Researcher: The target is an archaeal pantetheine-phosphate adenylyltransferase.

Target sequence: MTVKVCLGGTFNIIHQGHLALLSRACMEGDEIFIGLTSDSMAGISRKVKVNSYATRLRNLAEIIEKICPDGEVTIREINDDMGPAATGDFDVIIVSSETVKGAERINRARAVVDLKPLRIVVIEMVLGPDGEKVSATHMIQDRGRNA

Starting minibinder sequence: QRRAYLLRILFIYASIAGEFPSSEEELDREYRFFRRFYRLFSALKGVFDYPEISREEFEELYREALRRREEERRRRQ

Predicted complex (target, then binder):
């Protein structure tokens, strides 16, 4: 039986938390679907600079190939927070503790159209080695101070 | 302190993986996976001279990391 895993994100500057999500996806699934946010959805106008979709795609493809060389990985652009997960043929969704409510909303949407719920796998806390939370915003602010 | 450093990385890994492998073949596969994870994790931190880990060390420390993670989760409930 083939396990189909989905996850989504902006993956602006890939950090250890993203690696954790991608690593778990590789462990869980035979087929891995990654929804990558469009430039408009990623909030290009936010106070933190967000790389273009093309750049984010290239960097994401590189790291997923390195952690999961044998996986069947599909990366597709998404323009809303539900993406294909609300209606697609998937078994598992990988989220962080910060995004688990989005997965619960997706399962409610699936129930409305009589689809099976996704099994929600939560990667608890996006942590650095010191136990500190790691995010793209945090990483960019540290770098931007020197630029 | 090499052991403490490895254990901290394996604690993070244990929160991702969740279970100790159930066979020698699965242990070998997970050890190879962990080495890819460890290399990438270290590179993302800008650390390139990180200590290597043997299969024996992986087995020992991963088991310990899983035990510590379970203890922490029980205290949080």
């Amino acid at each position: 039986m083939t396990v189909k895993v989905c996850l989504g994100g902006t993956f602006n500057i890939i950090h250890q938390g993203h690696l954790a999500l991608l690593s778990r996806a590789c462990m869980e699934g035979d087929e891995i679907f990654i929804g990558l946010t469009s430039d408009s959805m990623a909030g290009i106008s936010r106070k933190v600079k967000v790389n273009s979709y093309a750049t984010r795609l290239r960097n994401l493809a590189e790291i997923i190939e390195k952690i999961c060389p044998d996986g069947e990985v599909t990366i597709r652009e998404i323009n809303d927070d539900m993406g294909p997960a609300a209606t697609g043929d998937f078994d598992v969704i990988i989220v962080s503790s910060e995004t688990v409510k989005g997965a619960e909303r997706i399962n409610r949407a699936r129930a409305v159209v009589d689809l099976k719920p996704l099994r929600i796998v939560v990667i608890e806390m996006v942590l650095g080695p010191d136990g500190e939370k790691v995010s793209a915003t945090h990483m960019i602010q540290d770098r931007g101070r020197n630029a | 302190q090499r052991r403490a450093y490895l254990l901290r990385i394996l604690f993070i890994y244990a929160s991702i993986a969740g279970e100790f492998p159930s066979s020698e073949e699965e242990l070998d596969r997970e050890y190879r996976f962990f080495r890819r994870f460890y290399r990438l994790f270290s590179a993302l931190k800008g650390v390139f001279d990180y200590p290597e880990i043997s299969r024996e060390e992986f087995e020992e420390l991963y088991r310990e990391a899983l035990r510590r993670r379970e203890e922490e989760r029980r205290r949080r409930q």

Modeller: All structures and binding effects discussed here are predicted, not measured.

Researcher: What do the binder changes p.Ile16Val and p.Leu44Ile do?

Modeller: They are predicted to diminish binding. In helix 1, the shorter Val16 loses target Met27, as does binder Tyr13. In helix 2, Ile44 keeps target His15 and Leu19 but loses Ile14 and Gln16. Both replacements are hydrophobic, so reach and shape probably matter.

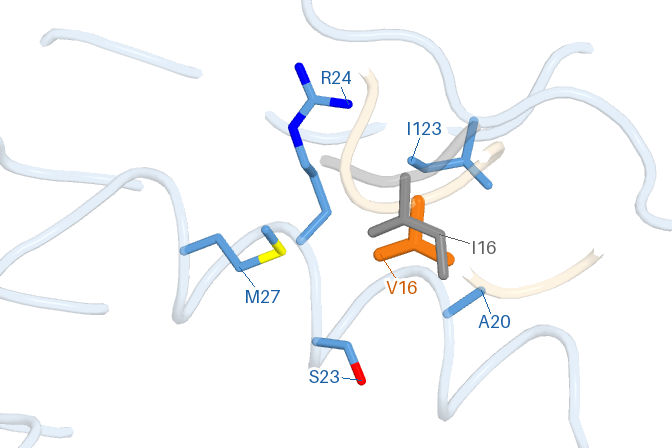
Binder change p.Ile16Val, with the old side chain gray, the new one orange and target residues, including Arg24 and Met27, blue. In every panel, a dashed line is a polar contact in that particular model; only those that persist from model to model count as bonds in the text.

Researcher: What about p.Ala43Glu with p.Arg68Ala?

Modeller: The modelled interface improves, and this becomes the parent sequence. Neither position, in helices 2 and 3 respectively, steadily touches the target before or after. The binder shifts and its Phe37 gains target Ser23, so any benefit seems indirect.

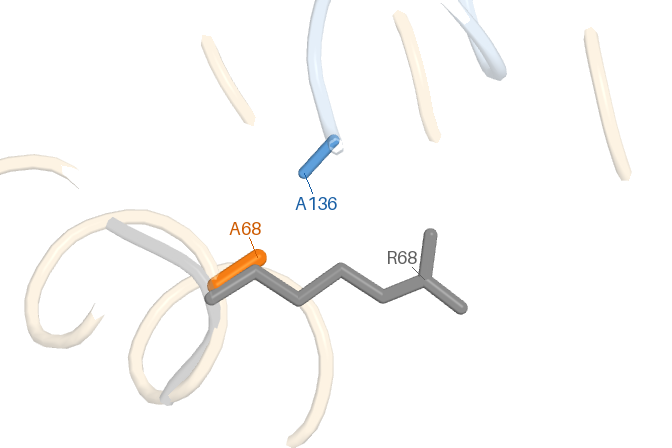
Change p.Arg68Ala with target Ala136, the old binder overlaid on the new pose.

Researcher: And p.Ile16Asn with p.Arg39Glu?

Modeller: That ranks far worse, with no reliable placement of the binder. Ile16 normally rests against target Ala20, Arg24 and Met27, whereas Arg39 has no steady partner. Polar asparagine plausibly suits those carbon-rich surfaces poorly, though the charge reversal may contribute.

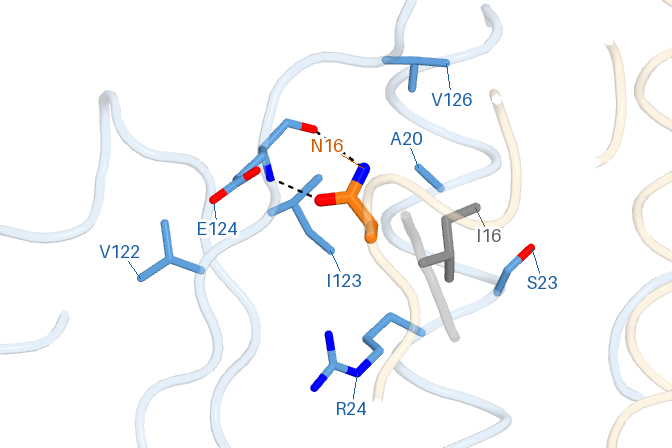
Change p.Ile16Asn with target Ala20, Ser23, Arg24 and Ile123.

Researcher: How do p.Leu40Met and p.Phe41Val fare?

Modeller: They are computed to be strongly unfavorable, leaving the binding geometry uncertain. In the parent sequence, these helix 2 neighbors share target Leu19, with Leu40 also against Lys66 and Ile67, and Phe41 against Gln16. Flexible methionine and small valine may cover that patch poorly.

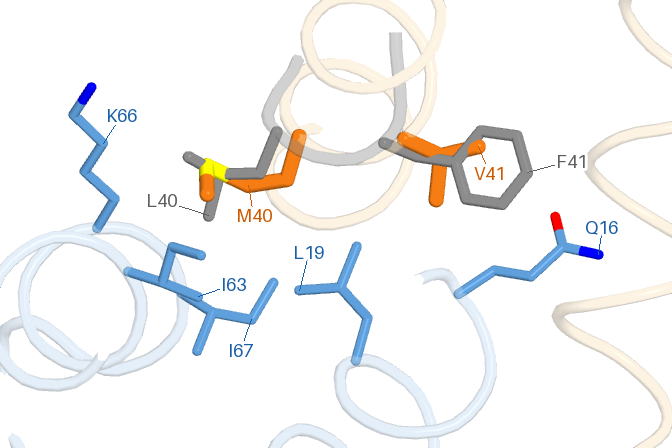
Changes p.Leu40Met and p.Phe41Val with target Gln16, Leu19, Lys66 and Ile67.

Researcher: What follows from p.Arg8Ser and p.Phe33Trp?

Modeller: The variant is predicted to bind much more weakly, and its position is unresolved. Serine replaces a helix 1 arginine touching target Ile140. Phe33, in helix 2, fits among target Ser23, Cys26, Met27 and Ile67, where tryptophan may be too bulky.

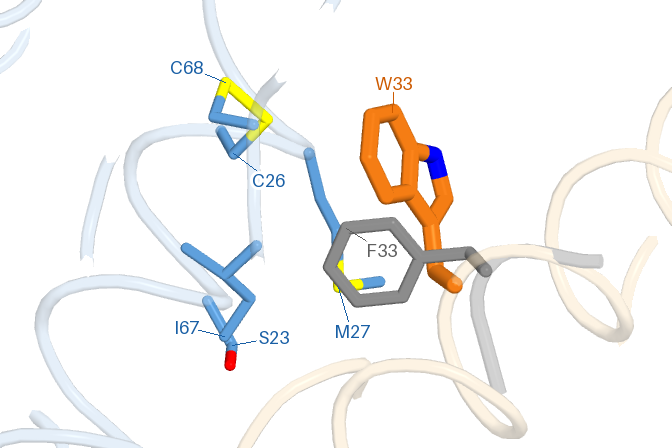
Change p.Phe33Trp with target Ser23, Cys26, Met27 and Ile67.

Researcher: And the step combining p.Phe33Leu and p.Phe41Arg?

Modeller: The modelled interface deteriorates sharply. Leu33 loses target Ser23, while Arg41 hydrogen-bonds to target Gln16 but gives up Leu19. Binder Lys45 gains a salt bridge to target Glu132, yet the new polar contacts apparently cannot replace the lost packing.

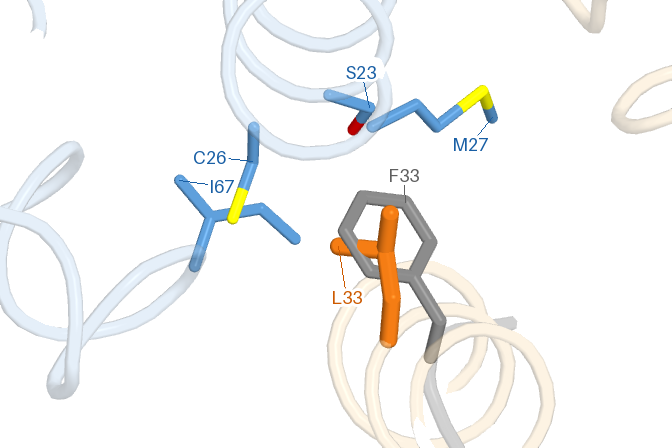
Change p.Phe33Leu with target Ser23, Cys26, Met27 and Ile67.

Researcher: What about p.Tyr13Asp with p.Phe33His?

Modeller: This is predicted to diminish binding greatly, and no dependable arrangement emerges. Both original rings lie against target Met27. A charged aspartate in helix 1 and a polar histidine are probably poor partners for its nonpolar side chain.

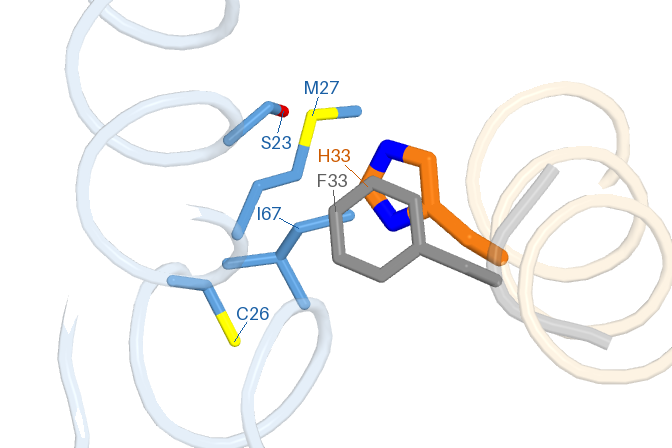
Change p.Phe33His overlaid on the earlier pose, with target Ser23, Cys26, Met27 and Ile67.

Researcher: How does p.Gln1Leu with p.Arg8Leu compare?

Modeller: It ranks worse. The binder's first residue loses its faint contact with target Arg143, and Leu8 only grazes target Met139 and Ile140, where arginine lies against Ile140. These small differences do not clearly explain the result.

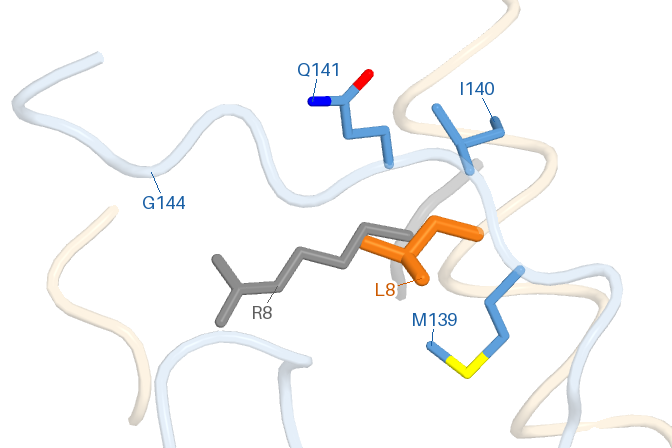
Change p.Arg8Leu with target Met139 and Ile140.

Researcher: And p.Gln1Val with p.Phe33Ile?

Modeller: That pair is computed to be highly unfavorable. Val1 lacks the glancing contact with target Arg143. Ile33 keeps target Cys26 and Met27 but loses Ser23 and Ile67, suggesting that a branched chain cannot span the ring's site. Binder Arg29 gains hydrogen bonds to the target backbone, apparently without compensating.

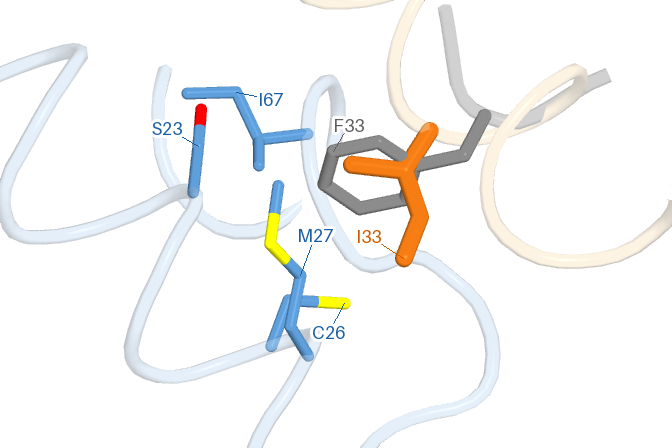
Change p.Phe33Ile with target Ser23, Cys26, Met27 and Ile67.

Researcher: What do p.Phe11Ile and p.Phe41Ala do?

Modeller: The design is predicted to bind more weakly. Position 11, in helix 1, trades target Ala136 and Ile140 for His138. Ala41 adds a backbone hydrogen bond to target Gln16 but no longer reaches Leu19. Removing both rings likely reduces hydrophobic coverage.

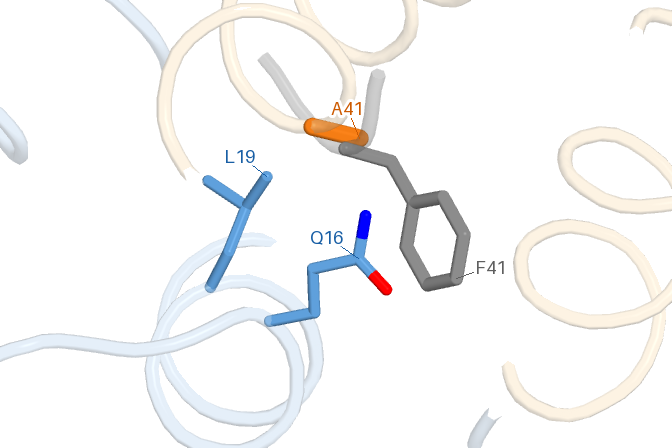
Change p.Phe41Ala with target Gln16 and Leu19.

Researcher: How about p.Ile16Ser with p.Phe37Tyr?

Modeller: It ranks far worse, without a trustworthy bound structure. Serine offers little to replace isoleucine's packing against target Ala20, Arg24 and Met27. Tyrosine adds a hydroxyl to a helix 2 ring touching target Leu19 and Ser23, where burying it may be costly.

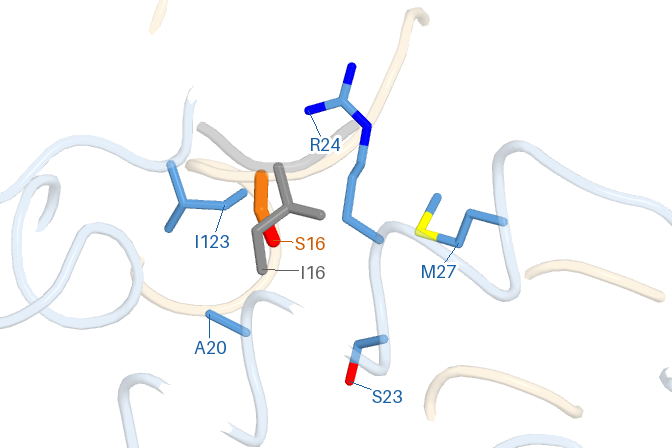
Change p.Ile16Ser with target Ala20, Arg24 and Met27.

Researcher: And p.Ser15Arg with p.Arg36Tyr?

Modeller: They are predicted to diminish binding severely, leaving the new contacts uncertain. Ser15, in helix 1, merely brushes target Glu124. Arg36, in helix 2, hydrogen-bonds to the backbone of target Ile67 and leans on Pro69, a geometry that rigid tyrosine may not reproduce.

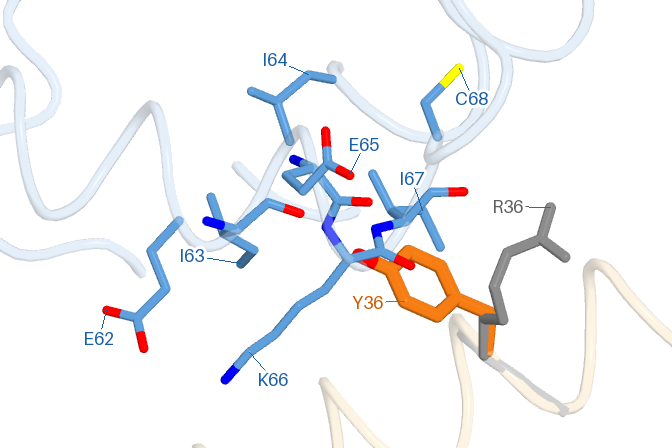
Change p.Arg36Tyr overlaid on the earlier pose, with target Lys66, Ile67 and Cys68.

Researcher: What happens with p.Phe41Tyr and p.Ala68Arg?

Modeller: The modelled interface deteriorates. Tyr41 retains target Gln16 and Leu19, and the restored Arg68, like alanine, has no steady partner. The binder shifts, but the contacts offer no explanation.

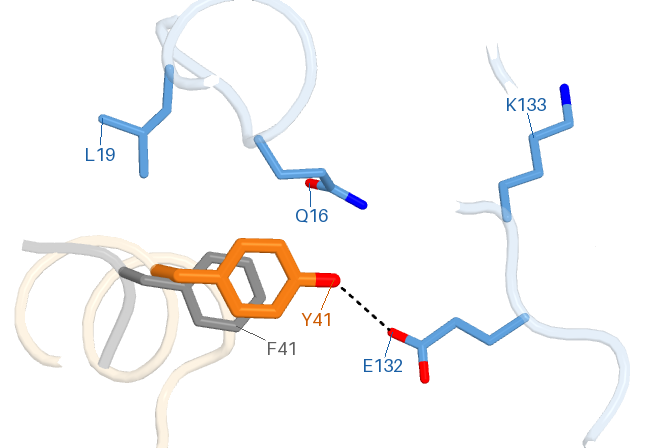
Change p.Phe41Tyr with target Gln16, Leu19, Glu132 and Lys133.

Researcher: And with p.Phe11Tyr and p.Arg36Met?

Modeller: This variant is predicted to bind far more weakly. Tyr11 meets target Met139 instead of Ala136 and Ile140. Met36 touches target Ile67, but its side chain cannot donate the hydrogen bond, and it loses Pro69. Binder Phe33 also loses target Cys26 and Ile67, suggesting that the disruption spreads.

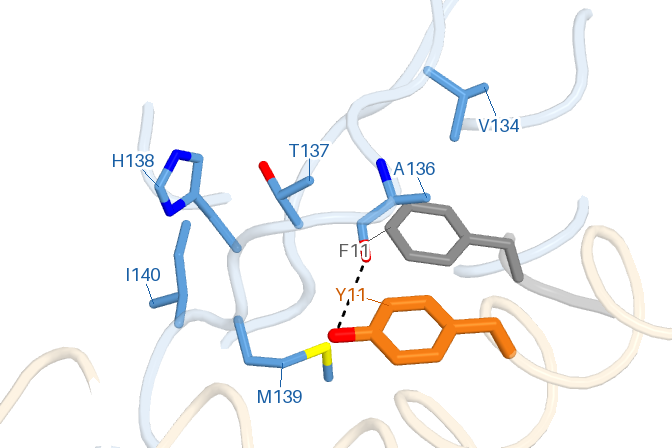
Change p.Phe11Tyr with target Ala136, Met139 and Ile140.

Researcher: How do p.Arg8Gln and p.Leu40Ile fare?

Modeller: They rank about the same, so the parent sequence stays. Ile40 preserves leucine's contacts with target Leu19, Lys66 and Ile67, consistent with their similar size and hydrophobicity. Gln8 loses target Ile140, so that contact appears dispensable.

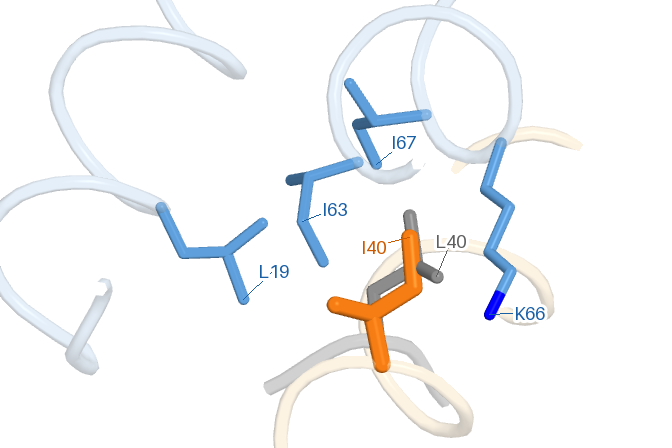
Change p.Leu40Ile with target Leu19, Lys66 and Ile67.

Researcher: What about p.Ser15Gln with p.Arg35Leu?

Modeller: This step is predicted to boost binding and gives the new parent sequence. Gln15 drops the faint contact with target Glu124, and position 35, in helix 2, has no steady partner either way. As the binder shifts, its Ile16 packs against target Ile123 instead of Arg24, Ala17 loses target Met27, and Phe37 loses target Ser23. The contacts alone do not explain the gain.

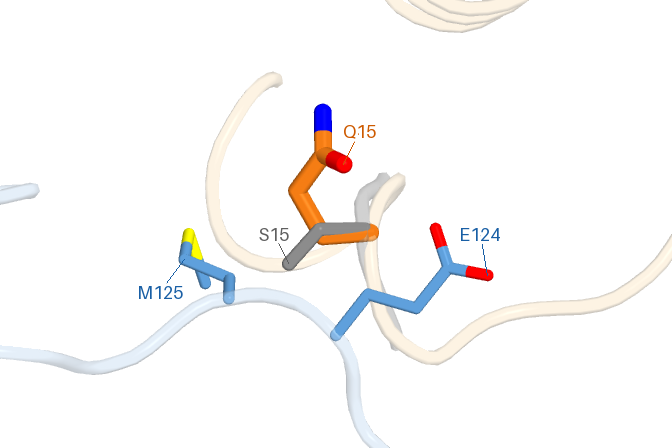
Change p.Ser15Gln with target Glu124 and Met125.

Researcher: And p.Arg8Ala with p.Phe41Tyr?

Modeller: The pair is computed to be unfavorable. Neither Arg8 nor Ala8 now steadily touches the target, and Tyr41 keeps target Gln16 and Leu19. Both steps containing Tyr41 rank worse, hinting at a cost for its hydroxyl, though neither isolates it.

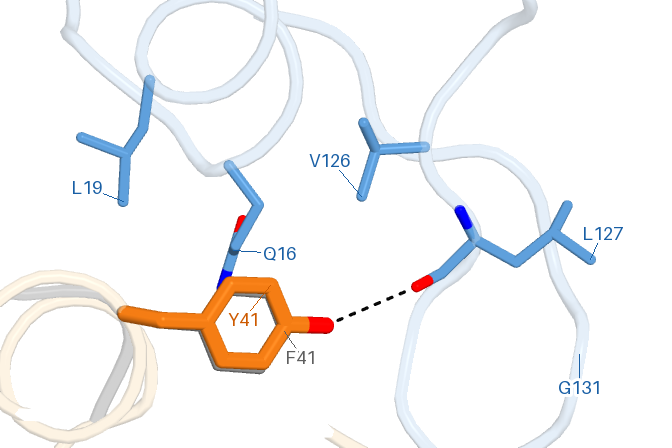
Change p.Phe41Tyr with target Gln16, Leu19 and Leu127.

Researcher: Which design is best overall?

Modeller: The one carrying p.Ser15Gln, p.Arg35Leu, p.Ala43Glu and p.Arg68Ala. It ranks far better than the start, with a confidently predicted interface that includes a salt bridge from binder Arg76 to target Glu124.

Final sequence: QRRAYLLRILFIYAQIAGEFPSSEEELDREYRFFLRFYRLFSELKGVFDYPEISREEFEELYREALRAREEERRRRQ

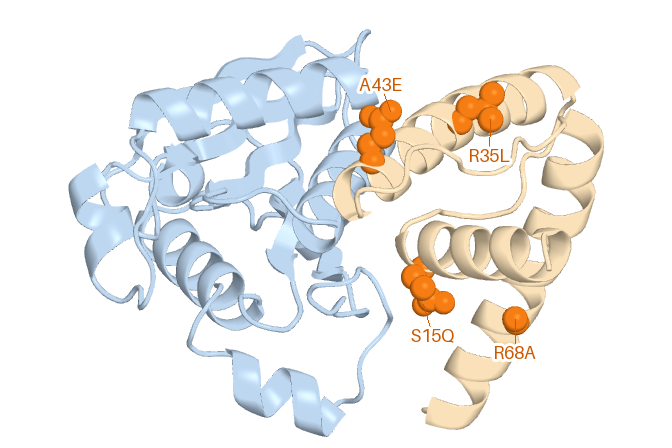
The final complex, with the target pale blue, the binder pale orange and side chains differing from the start as orange spheres.

Researcher: What does this target want from a binder?

Modeller: The predictions favor hydrophobic coverage of target Leu19, Ala20, Met27 and Ile67. On the binder, that means branched aliphatic side chains at Ile16 and Leu44, leucine or isoleucine at 40, and aromatic rings at Tyr13, Phe33, Phe37 and Phe41. Arg36 supplies a long hydrogen-bond donor for the target backbone.

They disfavor smaller or polar residues at 16 and every tested replacement of Phe33, Arg36 or Phe41, although paired changes leave individual effects uncertain. Both predicted gains preserve these interface residues and alter positions with little or no target contact.